The target is the urease accessory protein UreE from Halobacteriales.

Target sequence: MSDRVPSDHDAVDTHRVPIEAVGRTDRPRVVLPDAVGLSDGDIVTLALDGDDYEARVETSLDGDRTVTHAADNRRLARERDGENRLAEWVADATVSLGGSAHLDVVTEGHQYGLRTPGTRVVYTATAAPDSSLSDIASDLDG

Starting minibinder sequence: SIIMKIKQHIYYLFLKKDPKAAKEMVKLVKKYPKLLKEFVKILMKAEEDGLKPEVVLEKMKEVVKNN

Here is the predicted structure of the unmutated complex.
């Protein structure tokens, strides 16, 4: 069952996160706080002002969890391929490199939202399954 | 049960987008338990590539037709 959950709902945890430039490029890096429960290699749904994309969590050389790419599907996100929707979003938004954005935790480990400060977004929160499709496939083979 | 786990995934992926298609997919899963491996393969591809519900339902029906 899907529920519509506004970004200011009590169930949504919101964090202010920095948006940094990768080196001397204009590629964005979103620095994720430890509190959001994400590990290196995780692929999550990342809404950019309410539009859903997929993102892979990386670890920077400094040990920070970061996102530098958002893609149209999980395969592209894993490979960091296709159009970088995060870079497009930063370029089109009022968020500057060196500034910050709001990171909403919609479903911990699964669904997150990134929005410009002062905006309100309505998410569709979907109950996450207890196990992966990969686990189910393994069980069927056993 | 494994059928309930597959149902959870179908609803997670598709219930918002196309409730009719999601329910039809679940009916196929319940009706053809010998094809669960094939259905899960389709669902894994759908999750990975972001396939639309109508595409997934058609692929599931094709598996049924071919078996």
């Amino acid at each position: 069952m899907s529920d519509r959950v506004p970004s200011d709902h009590d169930a949504v945890d919101t964090h202010r996160v920095p948006i940094e430039a990768v080196g001397r490029t204009d590629r964005p890096r979103v620095v994720l706080p430890d509190a959001v429960g994400l590990s290196d290699g995780d692929i999550v749904t990342l809404a950019l002002d309410g539009d859903d994309y997929e993102a892979r969590v990386e670890t920077s050389l400094d040990g920070d969890r970061t996102v530098t790419h958002a893609a149209d599907n999980r395969r592209l996100a894993r490979e960091r391929d296709g159009e970088n929707r995060l870079a497009e979003w930063v370029a089109d938004a009022t968020v500057s490199l060196g500034g910050s954005a709001h990171l909403d935790v919609v479903t911990e480990g699964h669904q997150y939202g990134l929005r410009t400060p002062g905006t309100r977004v309505v998410y569709t929160a979907t109950a996450a399954p207890d196990s992966s499709l990969s686990d189910i496939a393994s069980d069927l083979d056993g | 049960s494994i059928i309930m786990k597959i149902k959870q995934h179908i609803y997670y992926l598709f219930l918002k987008k196309d409730p009719k298609a999601a329910k039809e997919m679940v009916k196929l899963v319940k009706k053809y338990p010998k094809l669960l491996k094939e259905f899960v393969k389709i669902l894994m591809k759908a999750e990975e590539d972001g396939l639309k519900p109508e595409v997934v339902l058609e692929k599931m029906k094709e598996v049924v037709k071919n078996n």

All structures and binding outcomes here are computer predictions, not measurements.

What happens if the binder takes Lys16Gln, Val26Ile and Glu47Gln together?

Prediction: Binding is reduced, and the starting design remains the current lead. In helix 1, Gln16 keeps lysine's contact with target Thr124 and adds a hydrogen bond to target Ser2. Position 26, in helix 2, has no lasting target contact with either side chain, and Gln47, in helix 3, lies against target Arg74 and Leu133 as glutamate did. The contacts do not explain the loss, and no single mutation can be blamed.

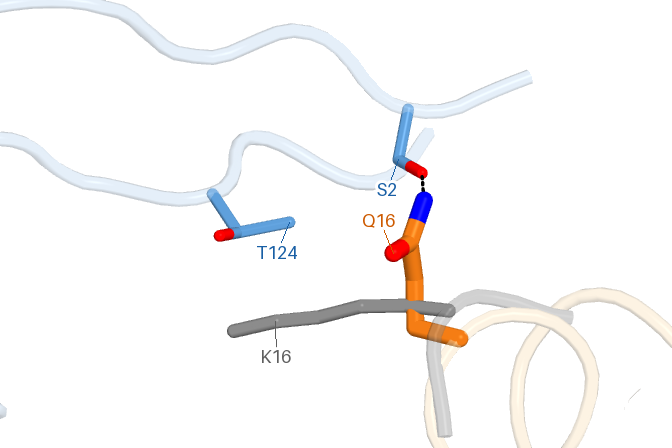
Lys16Gln, with the old side chain in gray, the new one in orange, and target Ser2 and Thr124 in blue. Here and below, any dashes link polar atoms that lie close in one sampled model; the discussion ignores those that don't recur across predictions.

How does the binder fare with Glu48Ala, in helix 3?

Prediction: The mutation is deleterious and is dropped. Glu48 makes backbone-to-backbone hydrogen bonds with target Arg74 and Arg75, rests against Arg75 and forms a salt bridge with target Arg78. With alanine, the binder cannot be placed reliably on the target. Alanine has the same backbone groups, so the acidic side chain probably helps hold this segment among the arginines.

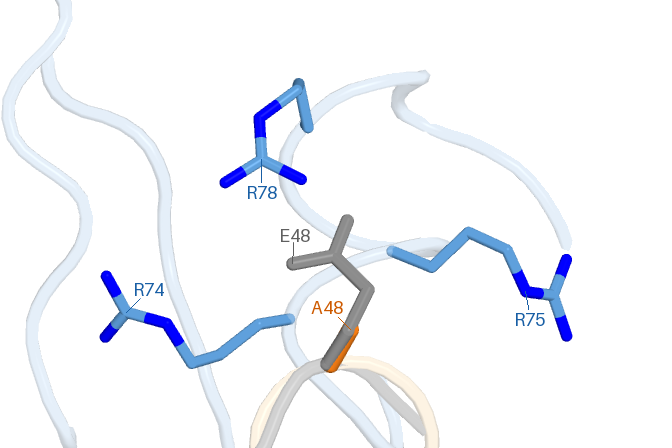
Glu48Ala, laid onto the earlier design's pose, with target Arg74, Arg75 and Arg78.

What about Leu43Pro, in the same helix?

Prediction: Binding is greatly reduced, so Leu43 stays. It makes a hydrophobic contact with target Leu133, whereas the mutant has no dependable bound arrangement. Proline lacks the amide hydrogen that a helix uses for its backbone hydrogen bonds, so it likely distorts helix 3 as well as removing the contact.

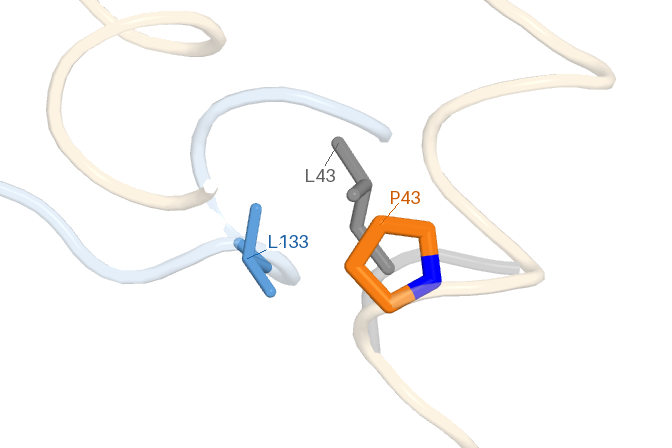
Leu43Pro beside target Leu133.

What follows from combining Lys16Glu, Leu36Lys and Glu48Leu?

Prediction: The combination is strongly deleterious and is discarded. In the current lead, Lys16 touches target Thr124, Leu36 meets target Leu140, and Glu48 pairs with target Arg78. The mutant gives no trustworthy complex. It reverses one charge, puts another at a hydrophobic contact and removes an acid from beside the target's arginines, and any of these could contribute.

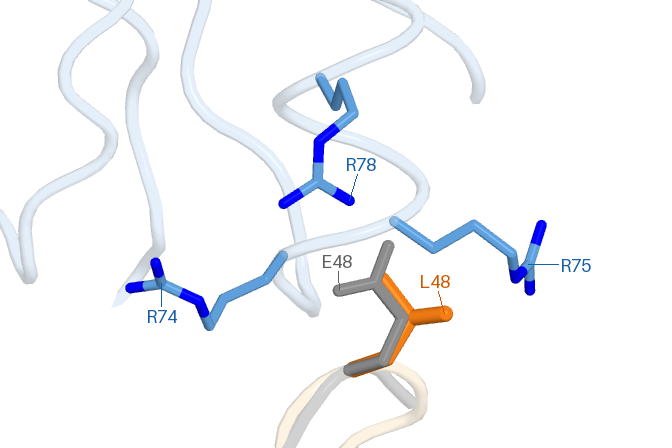
Glu48Leu, superimposed on the earlier design's pose, with target Arg74, Arg75 and Arg78.

What does Leu36Asn do?

Prediction: Binding is essentially unchanged, and the current lead keeps leucine. Leu36, in helix 3, sits against target Leu140, which the polar asparagine only grazes. This contact seems dispensable, perhaps because binder Ile2, Lys37 and Val40 also cover that leucine.

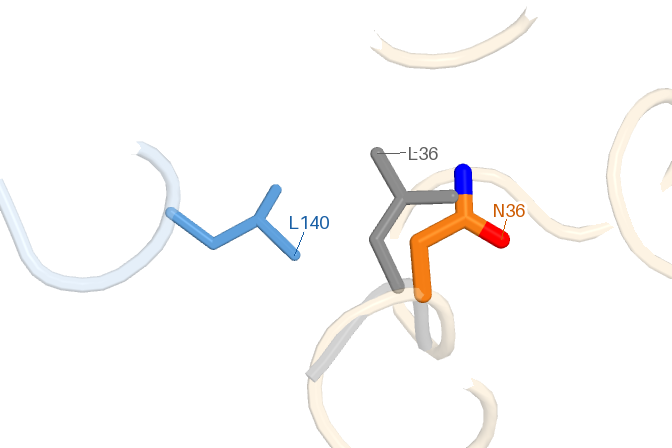
Leu36Asn next to target Leu140.

How does Glu48Asp compare with the current lead?

Prediction: Binding is improved, and this mutant becomes the current lead. Asp48 makes the same contacts as glutamate: backbone hydrogen bonds with target Arg74 and Arg75, packing against Arg75, and the salt bridge with target Arg78. The contacts alone therefore do not explain the gain. Aspartate is shorter by a methylene group, and may give up less freedom of movement in forming the same interactions.

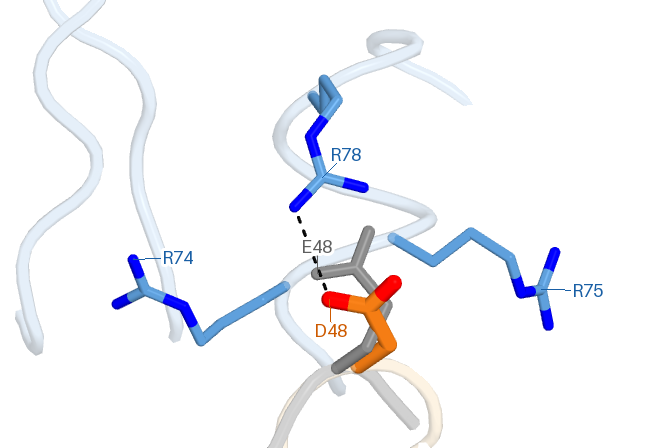
Glu48Asp among target Arg74, Arg75 and Arg78.

What if His9Asn, Met44Glu and Asp48Glu arrive together?

Prediction: The set is deleterious and is not kept. In helix 1, Asn9 retains histidine's contacts with target Pro129 and Leu133 and its hydrogen bond to the target's Ser131 backbone, but loses target Ser132. In helix 3, Glu44 still meets target Leu133 but no longer Ser134, and Glu48 keeps the salt bridge while lacking the backbone bond to target Arg74.

Elsewhere, binder Gln8 gains a hydrogen bond to target Asp130, and binder Val40 reaches target Ile136. Undoing Glu48Asp plausibly costs something, but this mutant cannot separate the three effects.

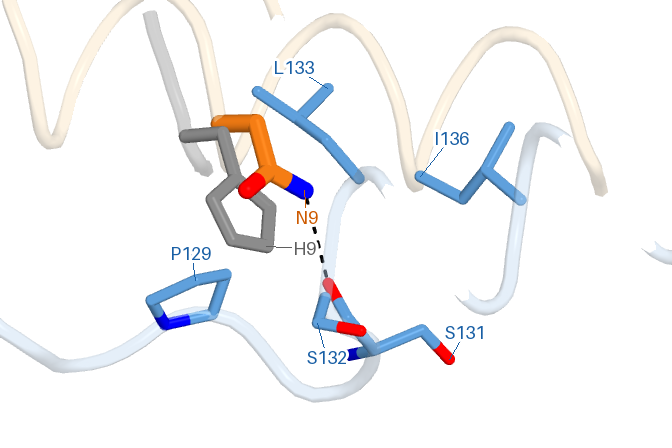
His9Asn with target Pro129, Ser131, Ser132, Leu133 and Ile136.

What is the effect of Asp48Phe?

Prediction: Binding is sharply reduced, and Asp48 is retained. Aspartate ties this part of the binder to target Arg74, Arg75 and Arg78, whereas the placement of the mutant is uncertain. Phenylalanine cannot form a salt bridge, and its ring may crowd the backbone hydrogen bonds. Together with the alanine mutant, this suggests that the position needs an acid.

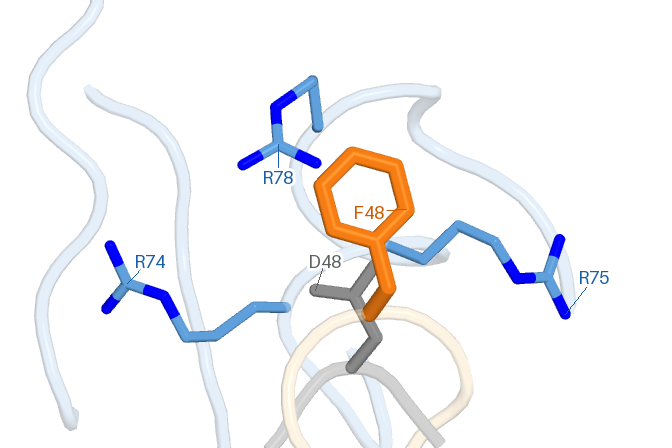
Asp48Phe with target Arg74, Arg75 and Arg78.

And Asp49Ile, one residue along?

Prediction: This mutation is deleterious, so Asp49 stays. The backbone at position 49 hydrogen-bonds to target Asn73 in both designs, but isoleucine merely leans on target Arg75 where aspartate forms a salt bridge. Nonpolar contact appears to be a poor substitute for charge pairing on this basic patch.

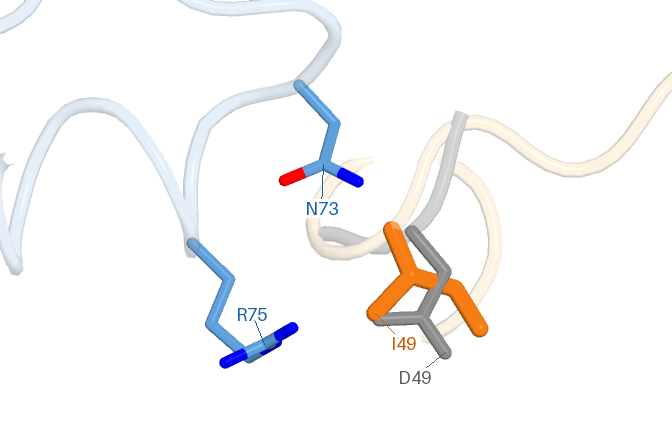
Asp49Ile beside target Asn73 and Arg75.

Back in helix 1, what comes of Lys16Leu?

Prediction: Binding is greatly reduced, and the mutation is set aside. In the current lead, Lys16 forms a salt bridge with target Asp52 in addition to touching target Thr124, both on strands. The leucine mutant yields no convincing complex. Leucine offers hydrocarbon surface but no charge, so loss of the pairing with Asp52 is a likely cause.

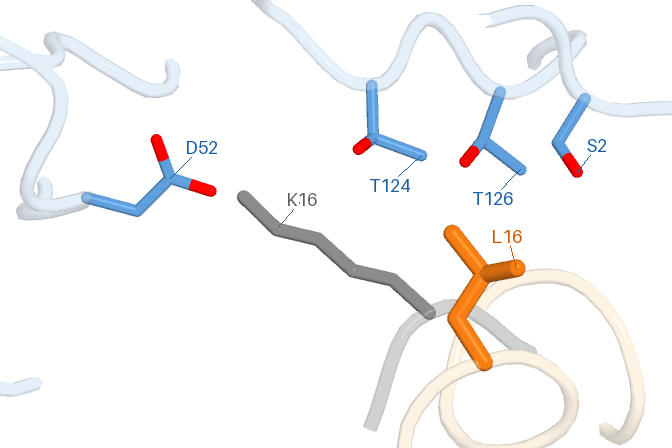
Lys16Leu with target Ser2, Asp52, Thr124 and Thr126.

What does Glu47Gln do on its own?

Prediction: It is neutral, and the current lead stands. Either side chain lies against target Arg74 and Leu133, and the mutant adds a hydrogen bond between binder Gln8 and target Asp130. Despite the nearby arginine, Glu47 has no salt bridge to lose, which may be why an amide of similar shape serves equally well.

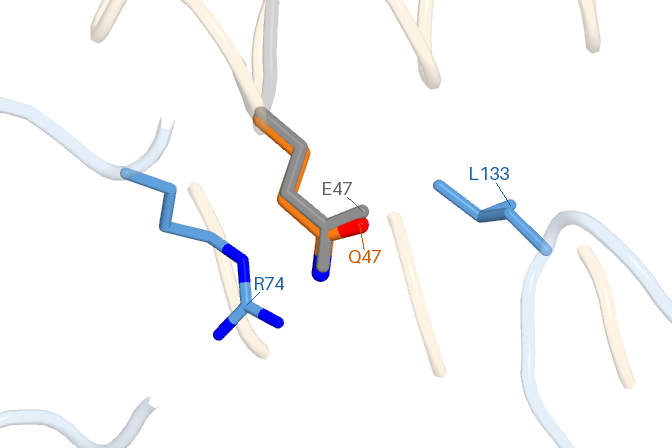
Glu47Gln alongside target Arg74 and Leu133.

How does the binder respond to Gly50Gln, in the loop after helix 3?

Prediction: The change is strongly deleterious, and glycine remains. Gly50 only brushes target Asn73, yet the mutant cannot be positioned with any certainty. So slight a contact hardly accounts for the loss. Glycine may permit a backbone turn, or a close approach to the target, that lets binder Asp48 and Asp49 reach their partners.

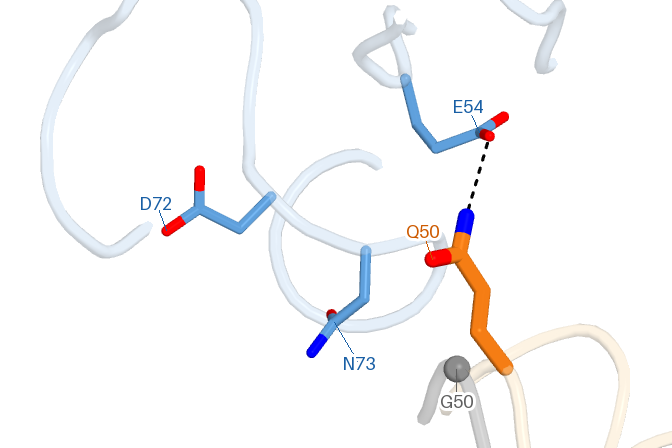
Gly50Gln with target Glu54, Asp72 and Asn73.

Where does Lys16Arg leave the design?

Prediction: Binding is about unchanged, and lysine is kept. Arginine reproduces both the salt bridge with target Asp52 and the contact with target Thr124. Set beside the leucine mutant, this suggests that a long, positively charged side chain is what matters here.

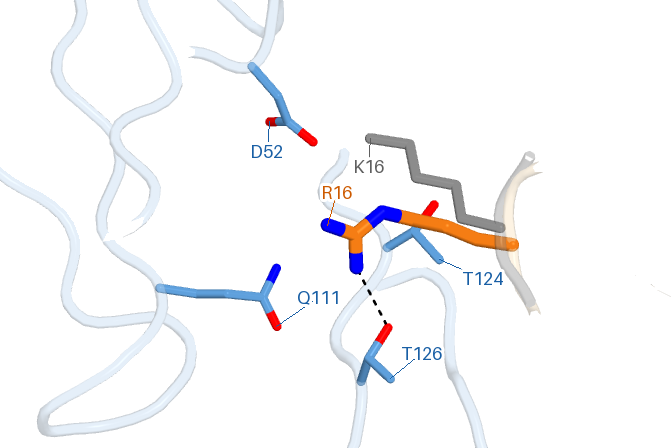
Lys16Arg with target Asp52, Gln111, Thr124 and Thr126.

What about Lys5His, near the start of helix 1?

Prediction: The mutation is neutral and is not carried forward. Histidine rests on target Ile136 as lysine does, so the position seems to supply packing more than charge. The hydrogen bond from binder Gln8 to target Asp130 appears again, without evident benefit.

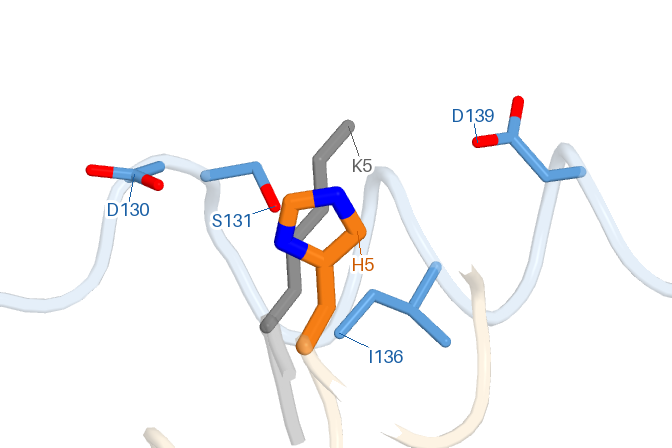
Lys5His with target Asp130, Ser131, Ile136 and Asp139.

What happens with His9Asn alone?

Prediction: It is beneficial, and Asn9 joins Asp48 in the current lead. Asparagine gives up the contact with target Ser132 but keeps those with Pro129 and Leu133, along with the hydrogen bond to the Ser131 backbone. Binder Lys5 now touches target Ser131, and binder Gln8 both packs against and hydrogen-bonds to target Asp130.

The smaller side chain may let helix 1 settle more snugly against this target loop. The same mutation was part of a deleterious trio earlier, which shows how companion mutations can hide a predicted gain.

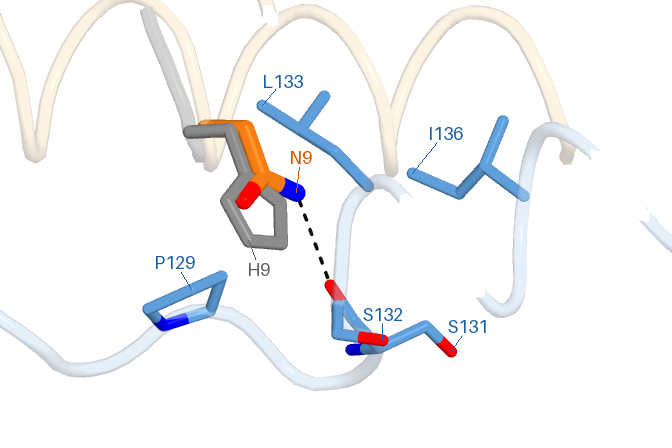
His9Asn amid target Pro129, Ser131, Ser132, Leu133 and Ile136.

How do Leu13Ile, Leu15Tyr and Glu47Gln fare as a group?

Prediction: Binding is improved, and all three enter the current lead. In helix 1, Ile13 has only marginal contact with target Leu133, like the leucine before it. Tyr15 lies against target Met1, whereas Leu15 scarcely reached target Ser2. Gln47 keeps target Arg74 but loses Leu133, and binder Lys5 no longer meets target Ser131.

The larger aromatic side chain at position 15 could usefully extend the interface, and Glu47Gln alone was neutral in an earlier lead. Neither helix 1 mutation is tested separately, however, so the credit belongs to the group.

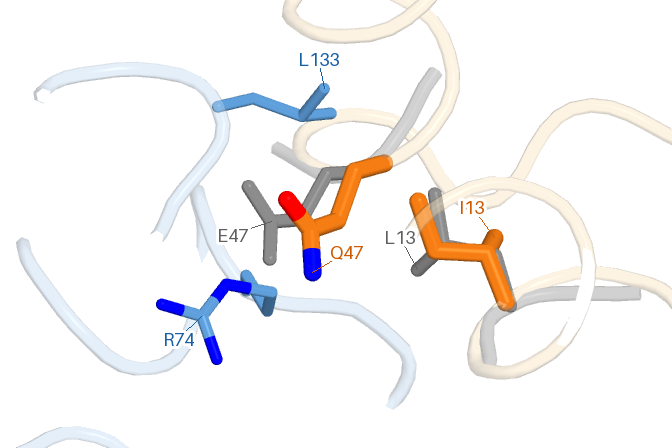
Glu47Gln and Leu13Ile with target Arg74 and Leu133.

What does Met44Glu do by itself?

Prediction: Binding is reduced, so Met44 stays. Methionine spans target Leu133 and Ser134, while glutamate contacts only Leu133. Binder Val40 gains a contact with target Ile136, but binder Tyr12 loses one with target His110. A plausible cost is the partial burial of a carboxylate beside a leucine, with no salt bridge to compensate.

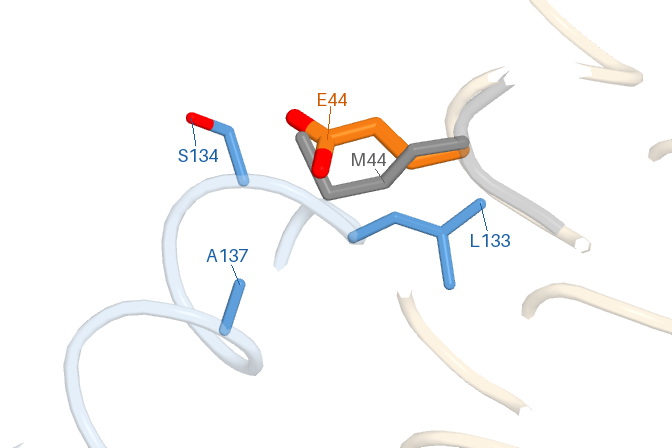
Met44Glu with target Leu133, Ser134 and Ala137.

And what of Met44Asn at the same position?

Prediction: This mutation is neutral, leaving the current lead in place. Asparagine maintains the contact with target Leu133 and replaces packing against target Ser134 with a hydrogen bond, while binder Val40 again reaches target Ile136. A polar residue is thus tolerated, which suggests that glutamate's difficulty lies in its charge or its failure to engage Ser134.

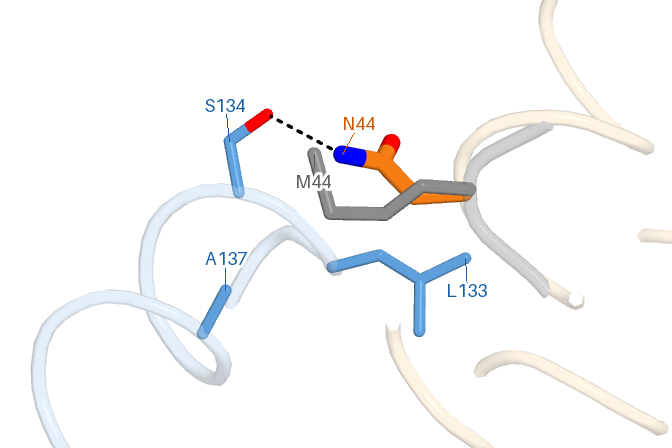
Met44Asn beside target Leu133, Ser134 and Ala137.

The best design overall carries His9Asn, Leu13Ile, Leu15Tyr, Glu47Gln and Glu48Asp. Its predicted binding is greatly improved over the start, and its interface is modelled with confidence.

Final sequence: SIIMKIKQNIYYIFYKKDPKAAKEMVKLVKKYPKLLKEFVKILMKAQDDGLKPEVVLEKMKEVVKNN

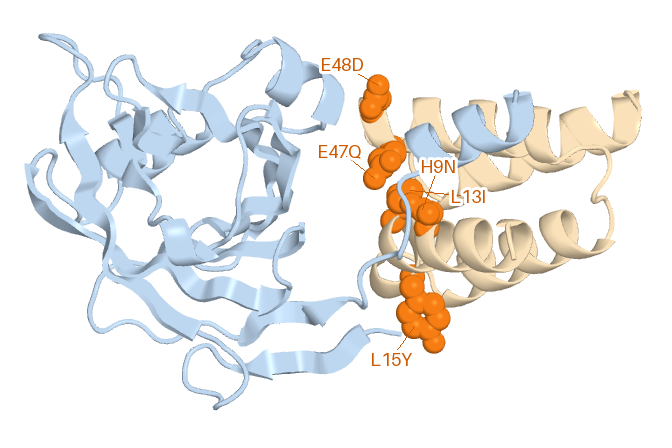
The whole final complex, with the target in pale blue, the binder in pale orange, and side chains that differ from the start as orange spheres.

What, then, does this target want from a binder?

The predictions favor acids at binder positions 48 and 49, pairing with target Arg78 and Arg75 while the binder backbone hydrogen-bonds to target Asn73, Arg74 and Arg75. Aspartate is preferred to glutamate at 48, with glycine kept at 50. They also favor lysine or arginine at binder position 16, opposite target Asp52.

Along the target loop around Pro129, the preferred binder has a compact asparagine at position 9 bonding to the target's Ser131 backbone. Binder Gln8 engages target Asp130, and binder Tyr12 contacts target His110, Gln111, Thr126 and Pro129, though neither position is varied. Binder Ile13, Tyr15 and Gln47 are favored as a set.

The target helix bearing Leu133, Ile136, Ala137 and Leu140 is met by nonpolar binder residues, including Ile2, Ile6, Val40 and Leu43. Around them there is some latitude, since histidine at 5, asparagine at 36 and asparagine at 44 are each predicted to be neutral. The predictions argue against nonpolar replacements at binder positions 16, 48 and 49, proline at 43, glutamate at 44 and glutamine in place of Gly50.